# Designing a minibinder for a strand edge on a GTP-binding protein

The exposed edge of a β-sheet poses a two-part chemical problem. Its backbone offers hydrogen bonds to almost any strand that lines up correctly, while the side chains around it decide which strand belongs there. At this site, on a GTP-binding protein from Persicimonas caeni, the edge lay beside a helix, and both mixed greasy side chains with charged ones. A binder had to cover the former without stranding the latter away from water.

Target sequence: MVLCDPDDQLVEWSNQHHYRSAHEHDDQVSSVAFEWDRAFHGEKLQRWLRYFLMLNGAHIFRMKGIVAVDGMDTRMVFQGVHKLFEARSDQPWGDAPRRSQMVFIGRHLDEDVLVSSLEECLI

Starting design, a 75-residue minibinder: SEKFYKLDAMDENGNTYSAELIIKDGKIKEVKAASPESKEVFDELQGAELEKLYDLLNEIIDKFKLSYIFVLLLN

Backbone model:
Amino acid sequence: MVLCDPDDQLVEWSNQHHYRSAHEHDDQVSSVAFEWDRAFHGEKLQRWLRYFLMLNGAHIFRMKGIVAVDGMDTRMVFQGVHKLFEARSDQPWGDAPRRSQMVFIGRHLDEDVLVSSLEECLI
Amino acid sequence: SEKFYKLDAMDENGNTYSAELIIKDGKIKEVKAASPESKEVFDELQGAELEKLYDLLNEIIDKFKLSYIFVLLLN
């Protein structure tokens, strides 16, 4: 996964995770990225996203994800801009590894809360 | 060739609004609102072109002071 921020700075993917925060300020925007090799429970993930948006939507500038969902042969993709969030499937995984990747860009992001709550949605 | 989307939205007071969109031939053919209040929120989408959906949803968010709209493609 390549993590890009809105200022066109590139973050290259490495063996584990390779990312950096660009333009992170004490009271400003930050970005976080996650990756899992396990599938998500579809209804749990959708419910998590809905609650996350309800609680944090005013602080989210952008979010993106390509997600492996249990029982789906296709990638579930989602993105959020402003107060809109869309989720749909786009293409089959085929022989590609079923790896889920998510990026969140916004203010006051709590990485530990994000990762722990998302991991509860994993199969 | 019909596509179905589900819309879920919430306003600043925690009120929720829901509808299903039925899209045919690149246009939003029908908005099946879950309640009369949801119909007031989403009725403007009926007849609109699919390619304009996000612009219309952004306008609806501002008009009805919604906190968010979640869009899910139904299979």

All structures and outcomes here were computed, not measured, with each effect judged by comparing predicted interfaces.

In the starting model, binder residues I69, V71 and L73 made backbone hydrogen bonds with target K83, F85 and A87. The binder's second helix laid Y54, L57 and I61 over target L84, while binder D8, M10 and Y68 met the target helix carrying R50, L53 and M54. Each mutant was built from, and compared with, the best design up to that point, called the parent sequence.

## K3E and L72M

Once the binder acquired K3E and L72M, the complex was predicted to be more stable. Position 3, on the binder's first strand, had no lasting contact with the target as either lysine or glutamate. On the pairing strand, L72 had rested against target A87, which methionine only grazed. These contacts did not explain the gain, and neither edit was tested alone. Both entered the parent sequence.

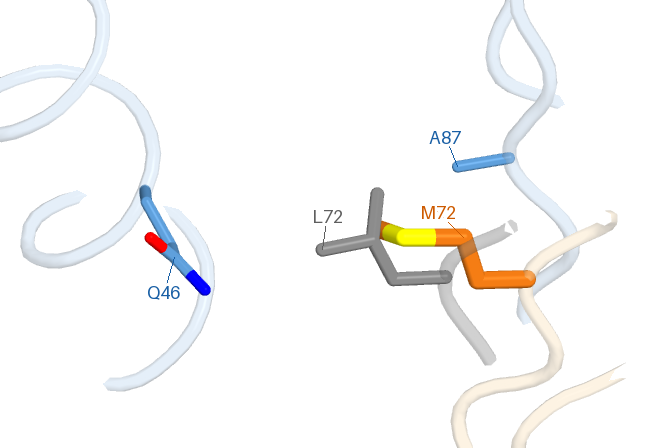
L72M beside target Q46 and A87, with the old side chain in gray, the new one in orange and target residues in blue. Here and below, any dashes link polar atoms that lie close in one sampled model; only those that persist from model to model count as bonds in the text.

## I61L

I61L gave a worse predicted binder and was dropped. From the binder's second helix, isoleucine had touched target K83 and L84. Leucine kept only K83, which binder Y68 now touched too. The two side chains are isomers, so the loss probably reflected shape: moving the branch point may have loosened the fit against the target strand.

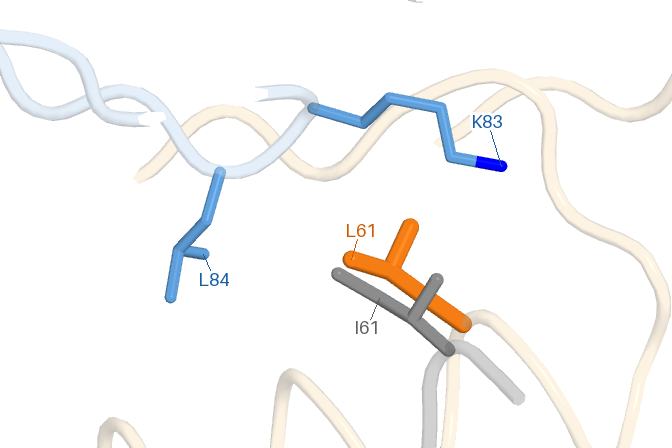
I61L with target K83 and L84.

## Y54L

The binder bearing Y54L was expected to stick less well than the parent sequence. Leucine preserved this helix position's contact with target L84 and added target L3. Elsewhere, binder Y68 reached target K83 and binder N75 hydrogen-bonded to target S89, but binder I61 came away from L84. The broad tyrosine ring may have seated the helix better, and it stayed.

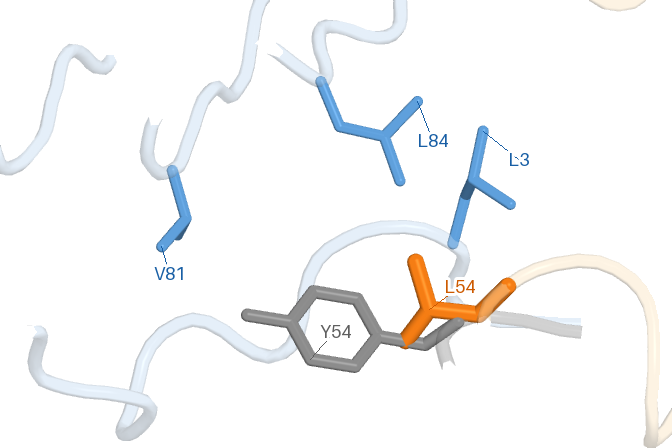
Y54L with target L3, V81 and L84.

## L73H

With L73H, the modelled complex became more stable. Like leucine, histidine at this end of the pairing strand made a backbone hydrogen bond with target A87 and lay against target R88. It also hydrogen-bonded to target E86, which a leucine side chain cannot do. Giving that carboxylate a polar partner was the likely source of the gain, and L73H was carried forward.

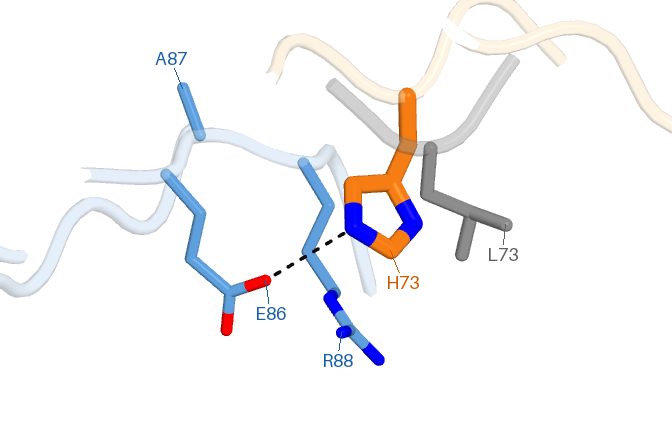
L73H with target E86, A87 and R88.

## Y54D and F70W

Y54D with F70W made for weaker computed binding, so neither was kept. In the parent sequence, Y54 had touched target M1 and L84 and hydrogen-bonded to E86. Aspartate retained the L84 contact but put a negative charge near E86, which also lost its bond to binder H73.

On the pairing strand, F70 had nestled among target L49, L53, F85, E86 and A87. Tryptophan exchanged E86 for target F78, and binder Y68 picked up target M54. Charge repulsion was a plausible cause of the decline, though its effect could not be separated from that of the larger ring.

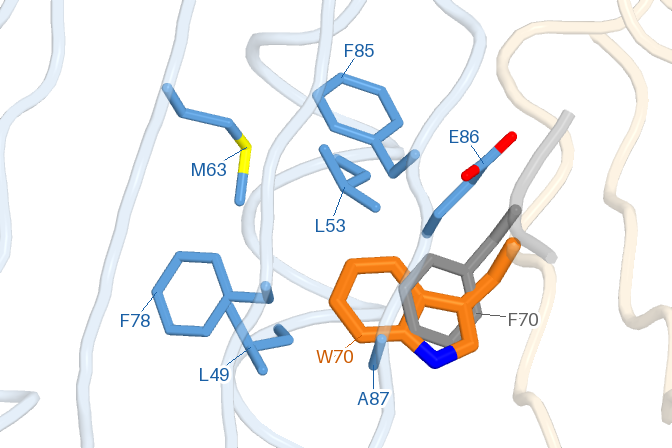
F70W among target L49, L53, M63, F78, F85, E86 and A87.

## D55G

The D55G mutant was predicted to hold the target about as well as the parent sequence. Although it sat next to Y54 in the binder's helix, position 55 made no consistent target contact before or after. There was apparently little at the interface to gain or lose, and aspartate remained.

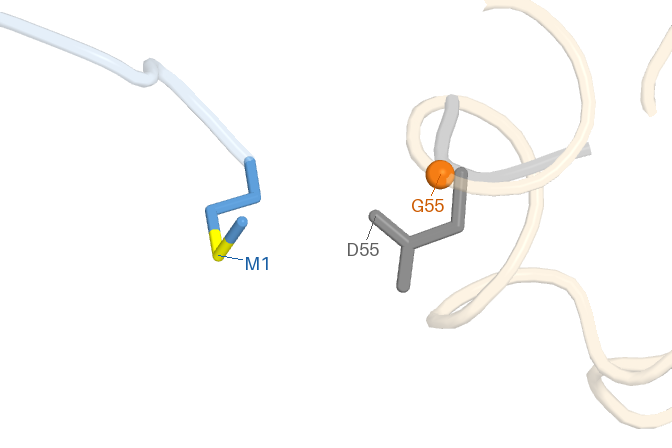
D55G with target M1.

## N58K

After N58K, the computed complex was about as stable as before. Asparagine in the binder's helix had only brushed target L84, whereas lysine settled against it, presumably through its hydrocarbon stem. Restraining so flexible a side chain may have cost as much as the contact returned. The edit was not adopted.

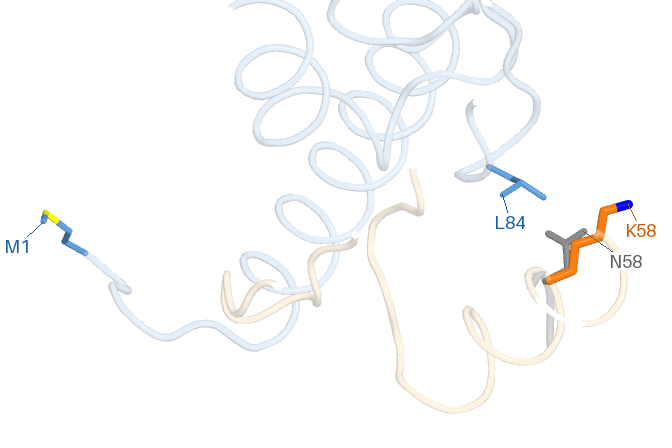
N58K with target M1 and L84.

## I61Q and F70L

I61Q with F70L brought little change in predicted binding. Glutamine touched target K83, as isoleucine had. Leucine at 70 let go of target A87 but still reached L49, L53, F85 and E86.

Farther along the strand, binder H73 gained a backbone hydrogen bond with target S89, and binder L74 met target M76 and R88. In exchange, V71 lost its contact with target E86, and H73 lost both its E86 bond and its R88 contact. Gains and losses may have cancelled, so neither edit could be called neutral alone. The parent sequence stood.

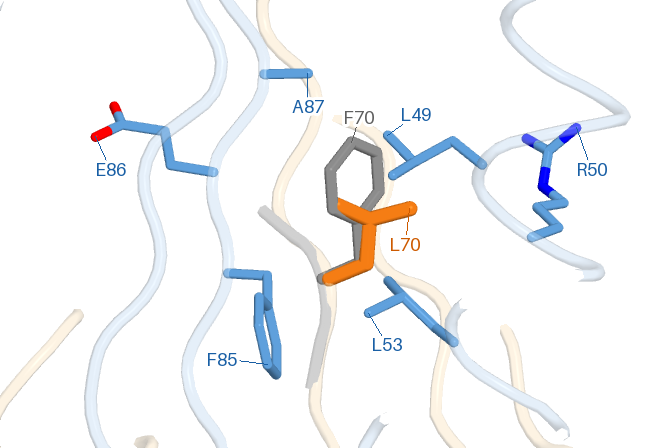
F70L among target L49, R50, L53, F85, E86 and A87.

## L66I

The binder carrying L66I was modelled as binding less well than the parent sequence. Either side chain at this loop position just skimmed target K83, leaving the result unexplained by contacts. Leucine was retained.

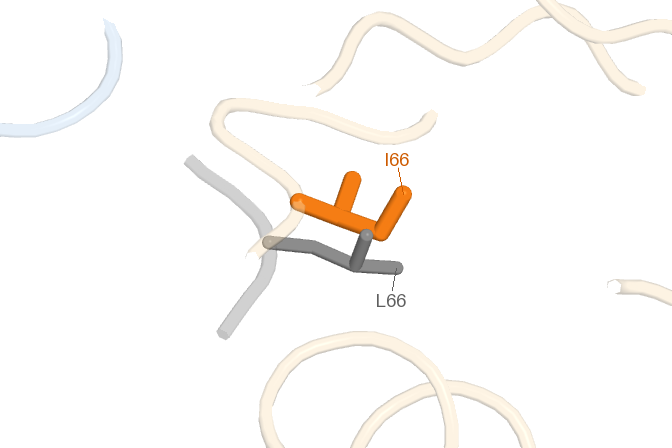
L66I, with no target residue near enough to be drawn.

## I61F

When the binder took on I61F, the predicted complex was far less stable, and the edit was discarded. Phenylalanine still touched target K83, and binder Y68 gained target M54, but binder L57 lost its hold on target L84. A rigid ring may have been too bulky here, levering the neighboring turn of the helix off the target.

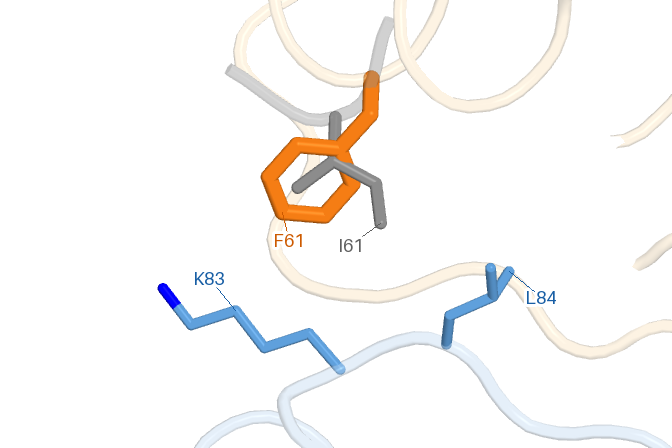
I61F with target K83 and L84.

## Y54L and I61W

Y54L with I61W produced a far worse predicted binder, and both were left behind. In the parent sequence, Y54 had engaged target M1, L84 and E86, and I61 had touched K83. The mutant could not be placed reliably on the target, so its contacts were unknown. The outcome was consistent with the earlier penalties for leucine at 54 and an aromatic ring at 61, although each edit's share was unclear.

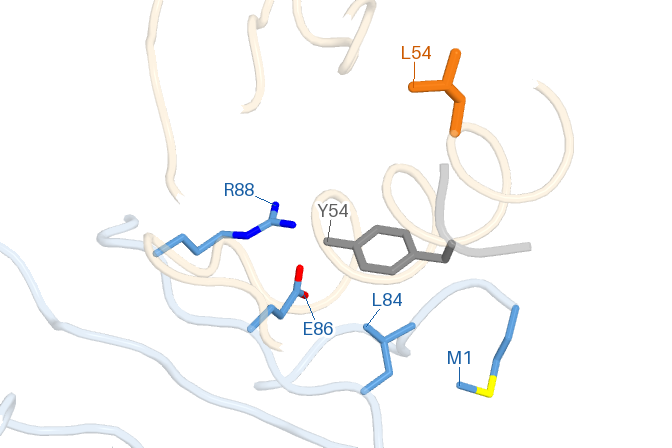
Y54L laid onto the parent sequence's pose, with target M1, L84, E86 and R88.

## S67D

The binder bearing S67D was expected to stick better than the parent sequence. At the start of the pairing strand, serine had made glancing contact with target G57, A58 and K83. Aspartate sat more firmly against A58, and binder Y68 gained target M54, although binder K6 also came near the like-charged target R50.

The benefit may have come from a snugger seat at this end of the strand. An acid might also suit the neighborhood of K83, but no salt bridge appeared. S67D joined the parent sequence.

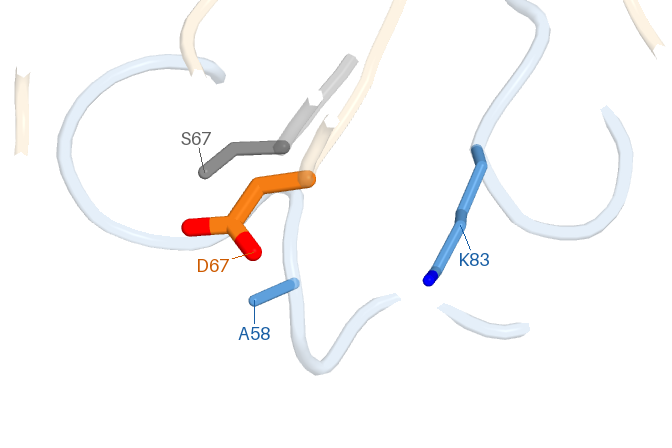
S67D with target A58 and K83.

## V71Q

With V71Q in the binder, the computed complex lost stability. Glutamine kept the backbone hydrogen bonds to target F85 and A87 and the contact with E86, so the contacts offered no explanation. One possibility is that valine, whose β-branched side chain favors an extended backbone, better prepared the strand for pairing. Valine stayed.

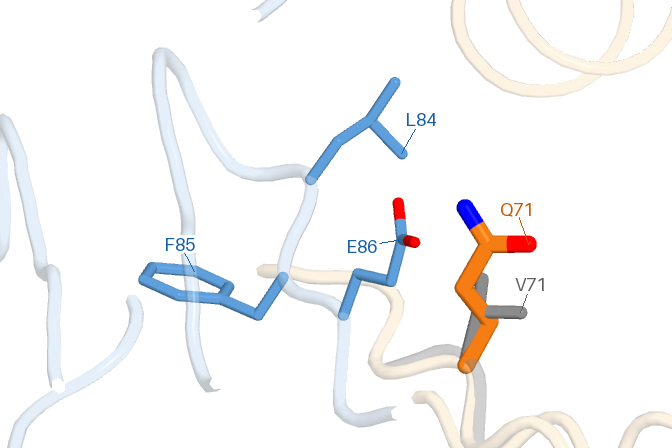
V71Q with target L84, F85 and E86.

## H73R

H73R yielded a worse binder in the prediction and was not kept. Arginine maintained the backbone bond with target A87 and the contact with R88, but lost the hydrogen bond to E86. A positive charge near glutamate looks attractive on paper, yet this longer side chain may have been poorly placed to use it, especially beside the target's own arginine.

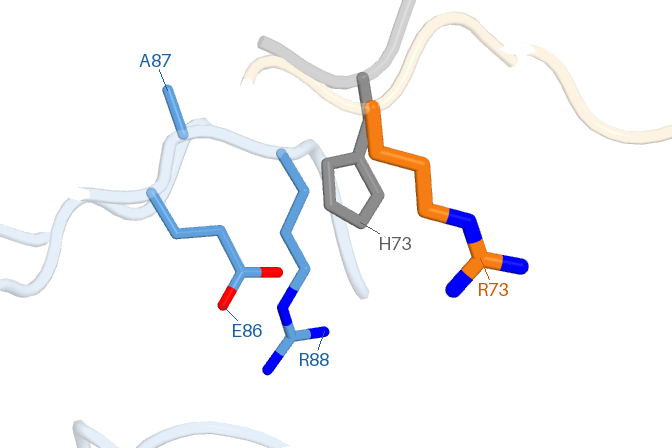
H73R with target E86, A87 and R88.

## I69M

The I69M mutant was predicted to grip the target less well than the parent sequence. Methionine preserved this strand position's backbone bonds with target K83 and F85 and its contact with L84. Around it, binder I61 gained L84, but Y68 slipped off target K83 and H73 lost its bond to target E86. Replacing a β-branched residue with a flexible one may have shifted the whole strand, and isoleucine was retained.

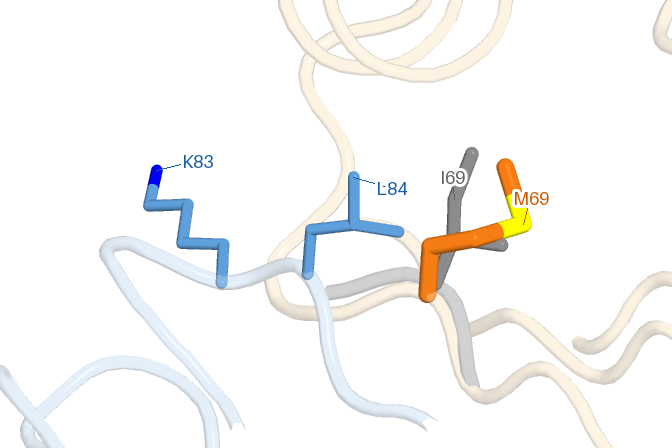
I69M with target K83 and L84.

## F70V

Once the binder acquired F70V, the modelled complex was far less stable. Phenylalanine had spanned L49, R50 and L53 on the target helix and F85, E86 and A87 on the target strand. Valine scarcely reached L53 and F85. Binder D67 also lost target A58, and Y68 lost M54 and K83, while H73 added packing against target E86. Valine was probably too short to fill this largely hydrophobic pocket, and the edit was dropped.

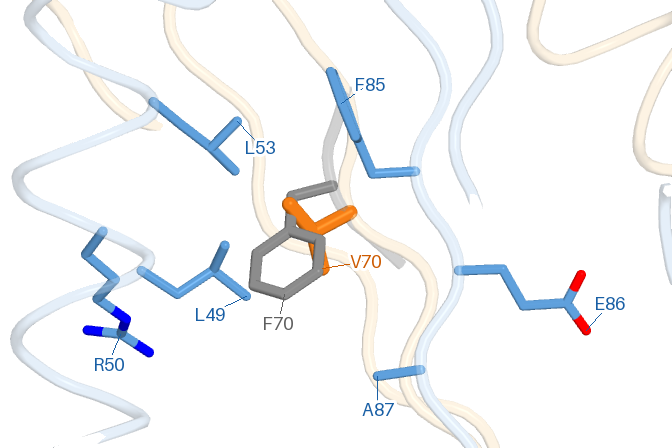
F70V among target L49, R50, L53, F85, E86 and A87.

## The final design and what this target wants

The best design overall carried K3E, S67D, L72M and L73H. It was predicted to bind far better than the starting design, with a confidently modelled interface.

Final sequence: SEEFYKLDAMDENGNTYSAELIIKDGKIKEVKAASPESKEVFDELQGAELEKLYDLLNEIIDKFKLDYIFVMHLN

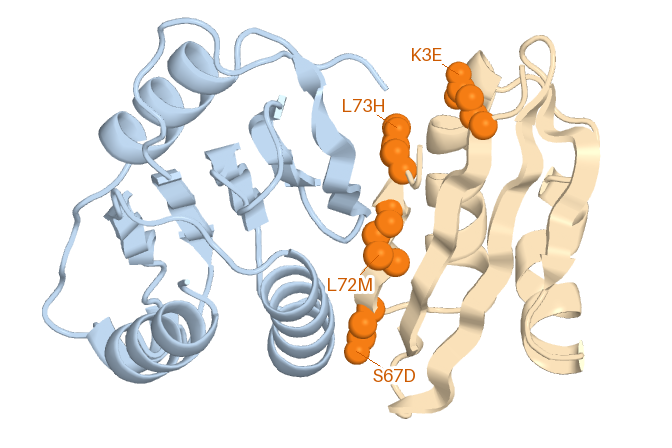
The final complex, with the target in pale blue, the binder in pale orange and side chains that differ from the start as orange spheres.

The predictions favored a binder strand paired to the target's edge through positions 69, 71 and 73, with β-branched isoleucine and valine at the first two. At 70, they favored a hydrophobic side chain long enough to reach between the target's helix and strand. Phenylalanine did this, and leucine was tolerated in the company of I61Q. The strand's ends did better with well-placed polar groups: aspartate at 67 against target A58, and histidine at 73 bonding to target E86.

On the binder's helix, the preferred residues were tyrosine at 54, beside target L84 and E86, and compact isoleucine at 61, against K83. Binder L57 covered target L84, D8 formed a salt bridge with target R50, and M10 and Y68 lay on the target helix, though none of these was varied.

The predictions argued against aromatic bulk at 61, a short side chain at 70, long flexible replacements at 69, 71 or 73 and, less certainly, an acid at 54. Even swaps between leucine and isoleucine at 61 and 66 weakened predicted binding, suggesting that this target was sensitive to side-chain shape as well as hydrophobicity.